Designing a minibinder against a methylated-DNA--[protein]-cysteine S-methyltransferase

Target, the methyltransferase from Candidatus Vondammii sp. HM_W22: MSYQAVIHSPIGPLGIITDGDKLYSIDFLPAGTKLQSATDAGTAQVTEELRNYFKHADWHFSLSLRPKGTAFQLSVWQQLRQIPIGEVRSYGQIAKALGTGPRAVGNACRNNPLPIVVPCHRVVAATGPGGYDGQTGGRNMEIKGWLLAHEGVNL

Starting binder, 93 residues: SSEEERLERTKERLSEQVALLEWFVQIVERNPELDAEMNKQIFKKQVRFIAELLAKADPDDPEVRRDREKVRRLEERFREYLRRARERARRAQ

The site centres on a target helix bearing E142, G145, W146 and A149, flanked by loops around P10, P129 and L155. The binder meets it with helix 1, helix 2 and their connecting loop. All structures and binding outcomes here come from computation, not measurement.

Problem: The substitution F24->L replaces a helix 1 ring that rests on target A149. Does this variant hold the target more tightly?

Solution: Seemingly not; its predicted grip loosens greatly, and no reliable pose emerges. Leucine may be too small to fill the ring's place. The starting design remains the running best.

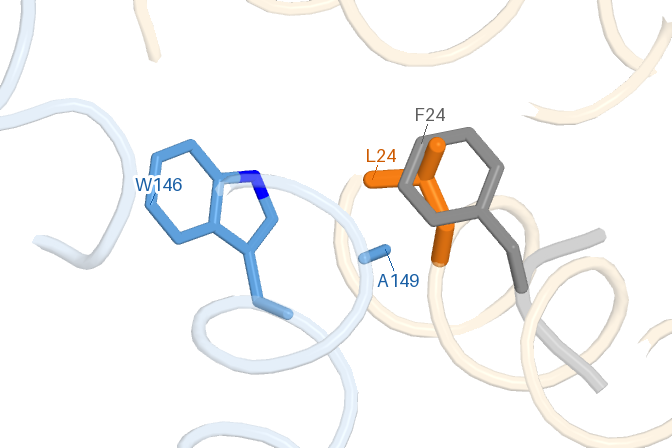
F24->L near target W146 and A149, with the old side chain gray, the new one orange and target residues blue. The close-ups each come from a single predicted structure, whose polar contacts are dashed; a bond that most other predictions lack is treated as absent in the text.

Problem: In helix 1, E16 lies against target L155 and F24 against target A149. Is the E16->D + F24->H variant a stronger binder?

Solution: No, it is predicted to be far weaker, with an uncertain placement, and is dropped. Both replacements of F24 fare badly, suggesting a need for a large nonpolar ring, although D16 may share the blame here.

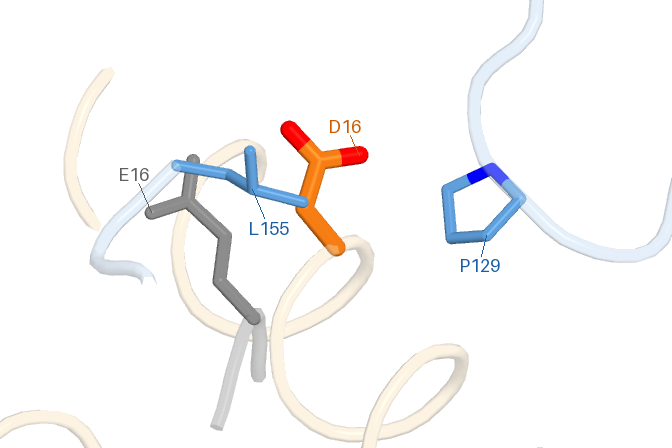
E16->D beside target P129 and L155.

Problem: Binder I27 (helix 1) touches target E142 and G145, N31 (loop) hydrogen-bonds to target E142, and F49 (helix 2) grazes target N154. Would I27->Y + N31->Y + F49->N be worth keeping?

Solution: No, computed binding declines. Two bulky tyrosines might crowd the interface, but without a dependable pose the cause stays open.

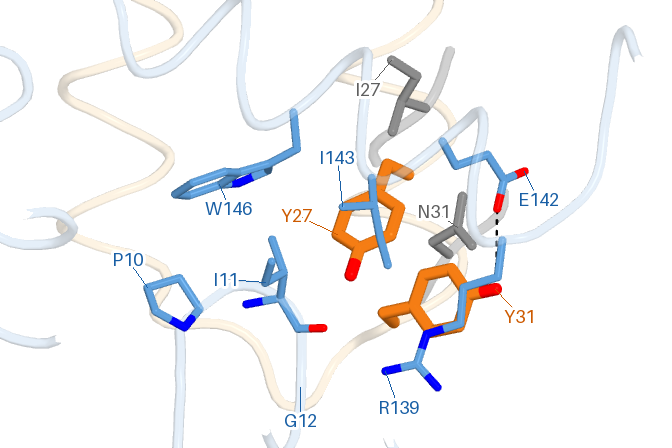
I27->Y + N31->Y near target I11, R139, E142 and W146.

Problem: Binder R13, in helix 1, has no steady target contact, and F49 only brushes target N154. In which direction does R13->K + F49->K push binding?

Solution: Sharply upward in the prediction, making this the running best. K49 hydrogen-bonds to target N154 and the G152 backbone, while K13 still lacks a steady partner. Binder F24 also gains contact with target W146, and binder K45 bonds to the target H150 backbone. Lysine probably suits this loop by donating hydrogen bonds that phenylalanine cannot, though neither substitution is tested alone.

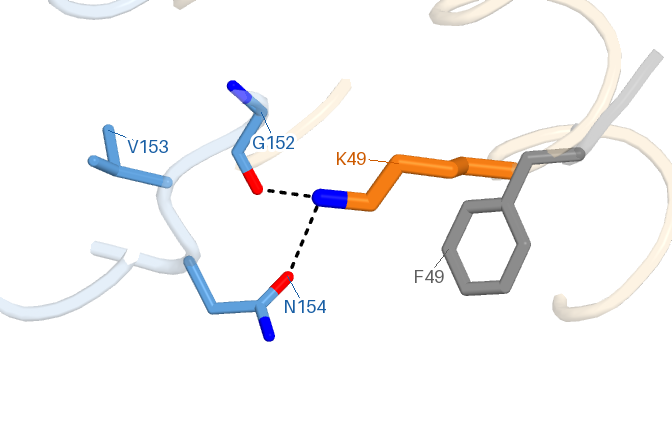
F49->K beside target G152, V153 and N154.

Problem: In the binder's loop, E33 forms a salt bridge with target R139, and D35 meets target P10 through packing and a backbone hydrogen bond. Q46, in helix 2, skims target A149. Would E33->Y + D35->T + Q46->S make a poorer binder?

Solution: Yes, a much poorer one is predicted, with no trustworthy pose, so it is set aside. Removing two acidic side chains may cost the salt bridge and unsettle the loop.

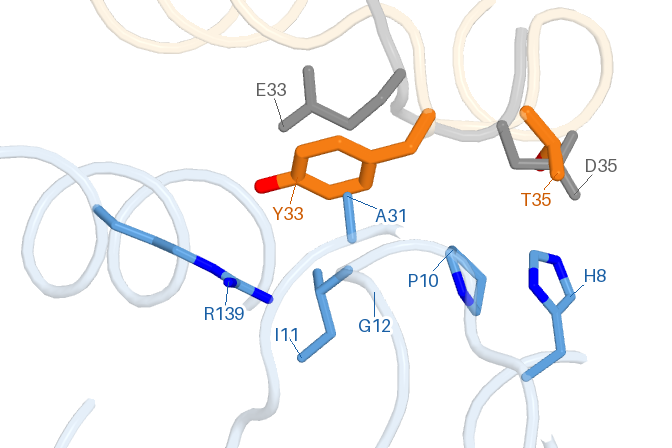
E33->Y + D35->T near target H8, P10, A31 and R139.

Problem: In helix 1, L20 touches target L155, and W23 covers target P129, M141 and G145. Binder loop residue L34 meets target I11. Is L20->V + W23->L + L34->Y a stronger binder than the running best?

Solution: Yes, it is modelled as stronger and is carried forward. L23 lies against target Y132 and T136, Y34 spans target I11 and W146, and V20 scarcely reaches target L155. Binder Q17, N31 and K45 lose hydrogen bonds, so a better overall fit may outweigh those losses, with no single substitution clearly responsible.

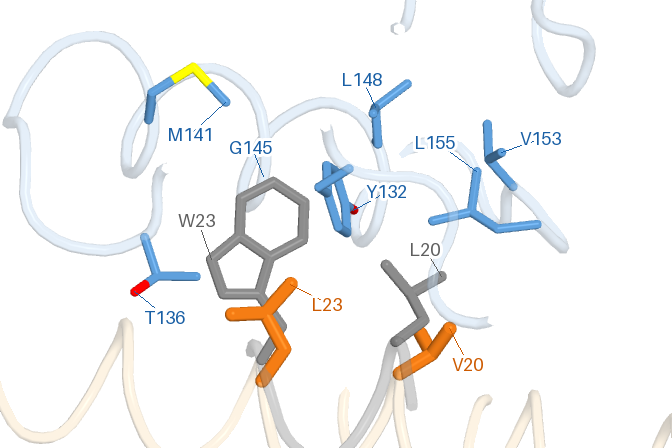
W23->L + L20->V near target Y132, T136, M141 and L155.

Problem: Binder R30, in helix 1, forms a salt bridge with target E142 and bonds to the target T136 backbone. In the loop, N31 also bonds to target E142, and E33 touches target A31. Does R30->L + N31->A + E33->L hold on more tightly?

Solution: Seemingly not; the computed grip is far looser, no clear pose emerges, and the running best stands. Nonpolar replacements probably deprive target E142 of its polar partners.

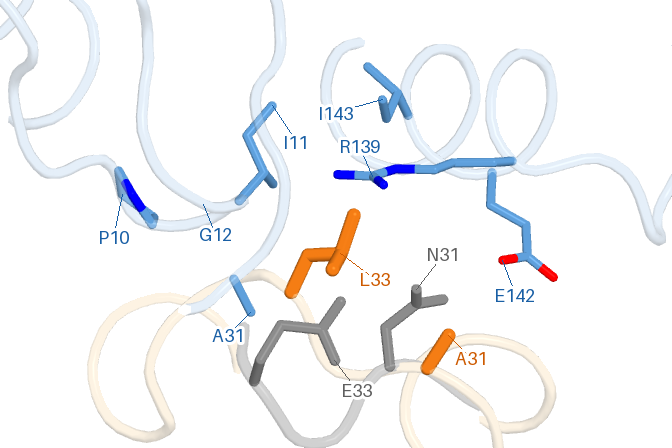
E33->L + N31->A, laid onto the earlier design's pose, near target I11, A31, R139 and E142.

Problem: N39, in helix 2, hydrogen-bonds to target W146. Is the N39->D variant a stronger binder?

Solution: No, it is predicted to be much weaker and cannot be placed reliably, so N39 stays. Aspartate has nearly the same shape, which suggests that a negative charge is costly beside this largely nonpolar patch.

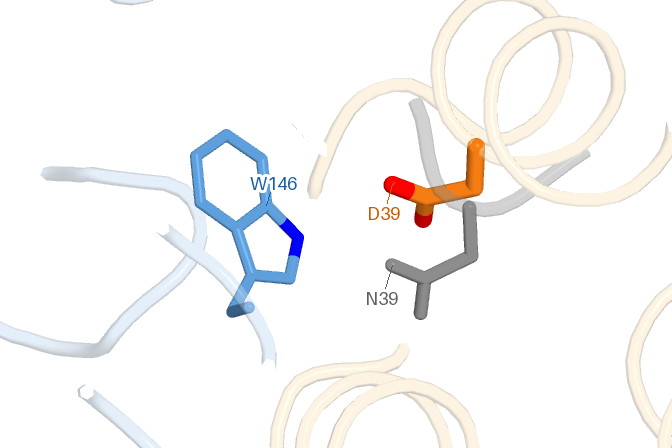
N39->D beside target W146.

Problem: M38, in helix 2, nestles against target P10, F54 and W146. Binder R30 engages target T136 and E142, and N39 bonds to target W146. Would R30->K + M38->L + N39->R be worth keeping?

Solution: No, modelled binding declines steeply, leaving the pose unresolved. Branched leucine may fit less well than flexible methionine, and arginine again puts a charge at binder position 39, but their effects cannot be separated.

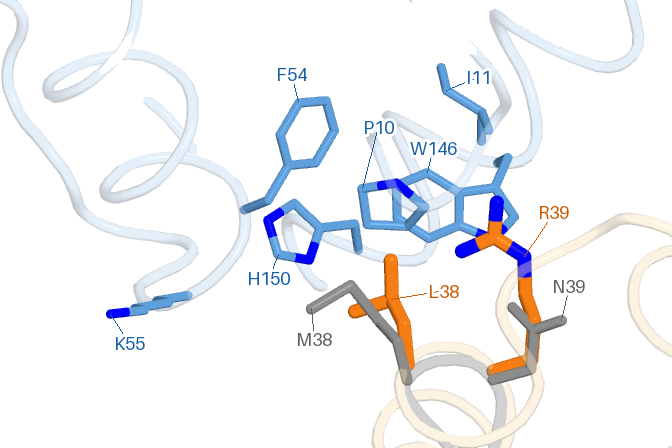
M38->L + N39->R, laid onto the earlier design's pose, near target P10, F54 and W146.

Problem: Binder L23 contacts target Y132 and T136, R30 holds target T136 and E142, and M38 meets target P10, F54 and W146. In which direction does L23->Q + R30->E + M38->T push binding?

Solution: Far downward in the prediction, with no credible pose, and the variant is discarded. E30 probably repels target E142, while the other substitutions give up hydrophobic packing.

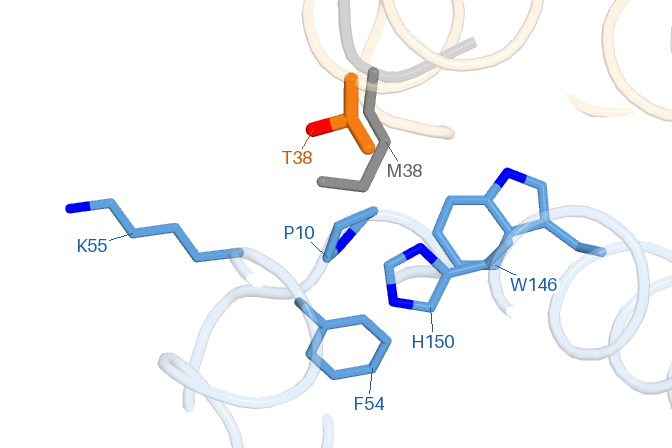
M38->T near target P10, F54 and W146.

Problem: E16, in helix 1, now only brushes target P129 and L155. Suppose E16->F were present. Would the binder become poorer?

Solution: No, it is predicted to be far better and becomes the running best. F16 packs against target V124, G128, P129, V153 and L155, apparently filling a nonpolar pocket ill suited to an acid. The pose shifts: binder K13 and A19 reach target L155 and P129 respectively, and Q17 bonds to the target V153 backbone. Binder L23, I27 and N31 lose their respective contacts with target Y132, G145 and E142.

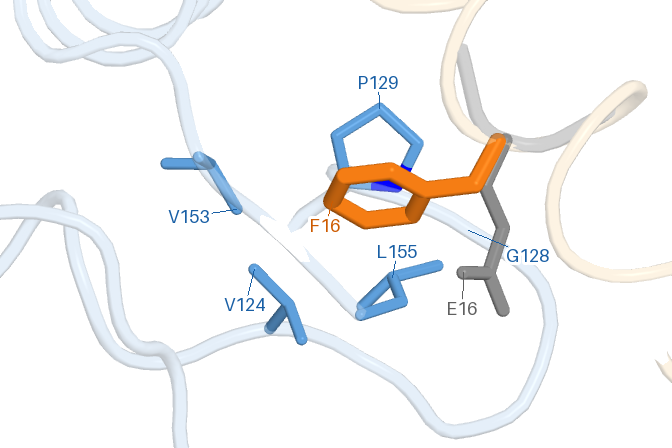
E16->F, with the earlier binder laid onto the variant's pose, among target V124, G128, P129, V153 and L155.

Problem: Q26, in helix 1, leans on target E142, while E63, in helix 3, has no lasting target contact. Is Q26->R + E63->Q a stronger binder than the running best?

Solution: No, it is computed to be about equivalent and is not adopted. R26 still touches target E142, Q63 remains uninvolved, and binder Q46 gains contact with target A149. The arginine forms no salt bridge, which may explain why its charge adds little.

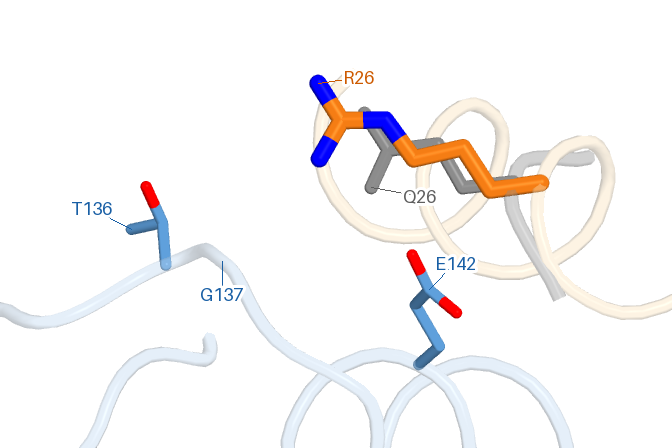
Q26->R beside target T136, G137 and E142.

Problem: A19, in helix 1, sits on target P129. Binder R30 pairs with target E142, and N31 now lacks a steady partner. Does A19->Q + R30->K + N31->I hold on more tightly?

Solution: Seemingly yes; predicted binding improves, and this becomes the running best. Q19 keeps target P129 and bonds to the target T127 backbone, K30 preserves the salt bridge, and I31 reaches target I11. Binder D35 gains target H8 and P10, while Y34 leaves target P10. The added contacts plausibly share the credit. Since K30 is tolerated here, its earlier poor showing more likely reflects the accompanying L38 or R39.

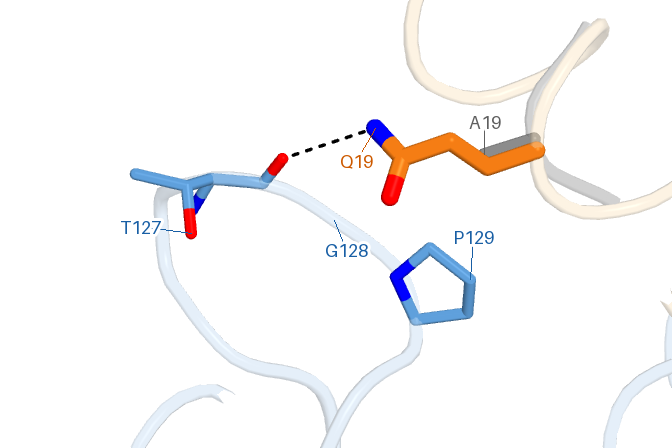
A19->Q beside target T127, G128 and P129.

Problem: Binder L23 now rests against target P129, M141, E142 and G145, and Y34 against target H8. Is L23->I + Y34->R a stronger binder?

Solution: No, it is predicted to be far weaker and is dropped. I23 loses only target P129, R34 still touches target H8, and binder Q26 leaves target E142. Isoleucine's branching or arginine's charge may fit poorly, but these modest contact changes do not explain so large a fall.

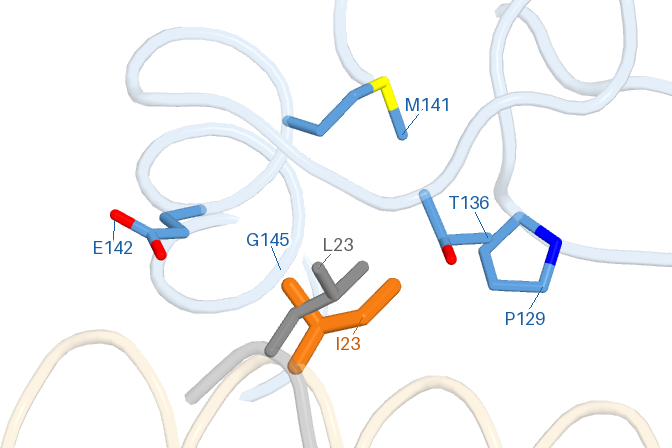
L23->I near target P129, M141, E142 and G145.

Problem: In helix 1, V20 contacts target P129, L148 and A149, and V28 grazes target W146. K45, in helix 2, skims target H150. Would V20->P + V28->T + K45->T be worth keeping?

Solution: No, computed binding declines sharply, with no convincing pose. Proline lacks the backbone hydrogen a helix needs and probably distorts helix 1, though the threonines may contribute.

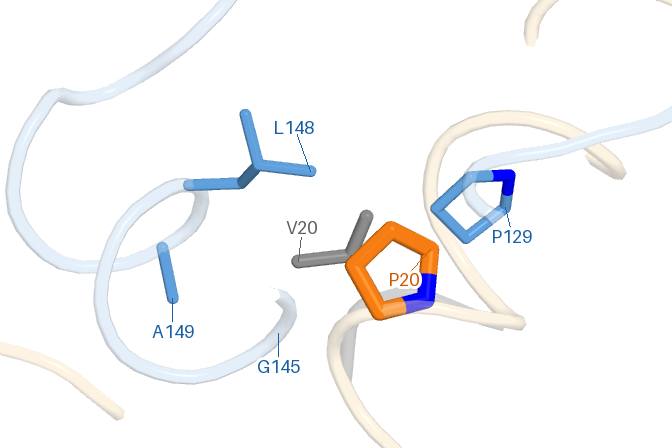
V20->P, laid onto the earlier design's pose, near target P129, G145, L148 and A149.

The overall best, predicted to bind far better than the start, carries R13->K + E16->F + A19->Q + L20->V + W23->L + R30->K + N31->I + L34->Y + F49->K.

Final sequence: SSEEERLERTKEKLSFQVQVLELFVQIVEKIPEYDAEMNKQIFKKQVRKIAELLAKADPDDPEVRRDREKVRRLEERFREYLRRARERARRAQ

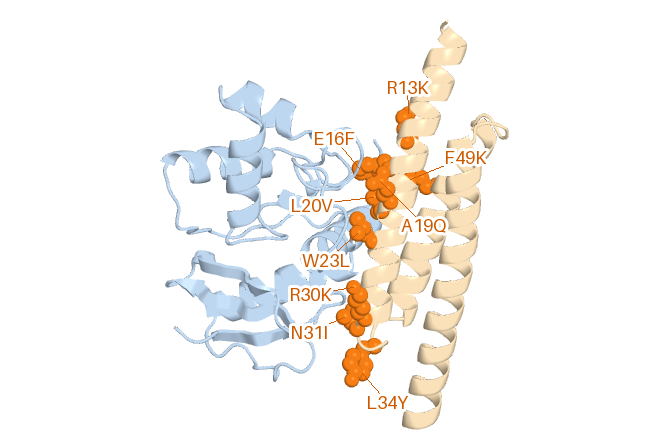
The whole final complex, with the target pale blue, the binder pale orange and side chains that differ from the start as orange spheres.

The predictions favor a nonpolar binder face: an aromatic F16 in the pocket between target P129 and L155, aliphatic V20, L23 and I27 along the target helix, and F24, M38 and I42 around target W146. At its edges they favor a positive residue at binder position 30 for target E142, a neutral N39 for target W146, and hydrogen-bonding Q17, Q19 and K49 for the target's loop backbones. They disfavor shrinking F24 to leucine or making position 39 acidic. Less certainly, since these substitutions come in groups, they discourage losing the positive charge at 30, replacing M38, stripping the binder loop's acids, combining I23 with R34, and putting proline in helix 1.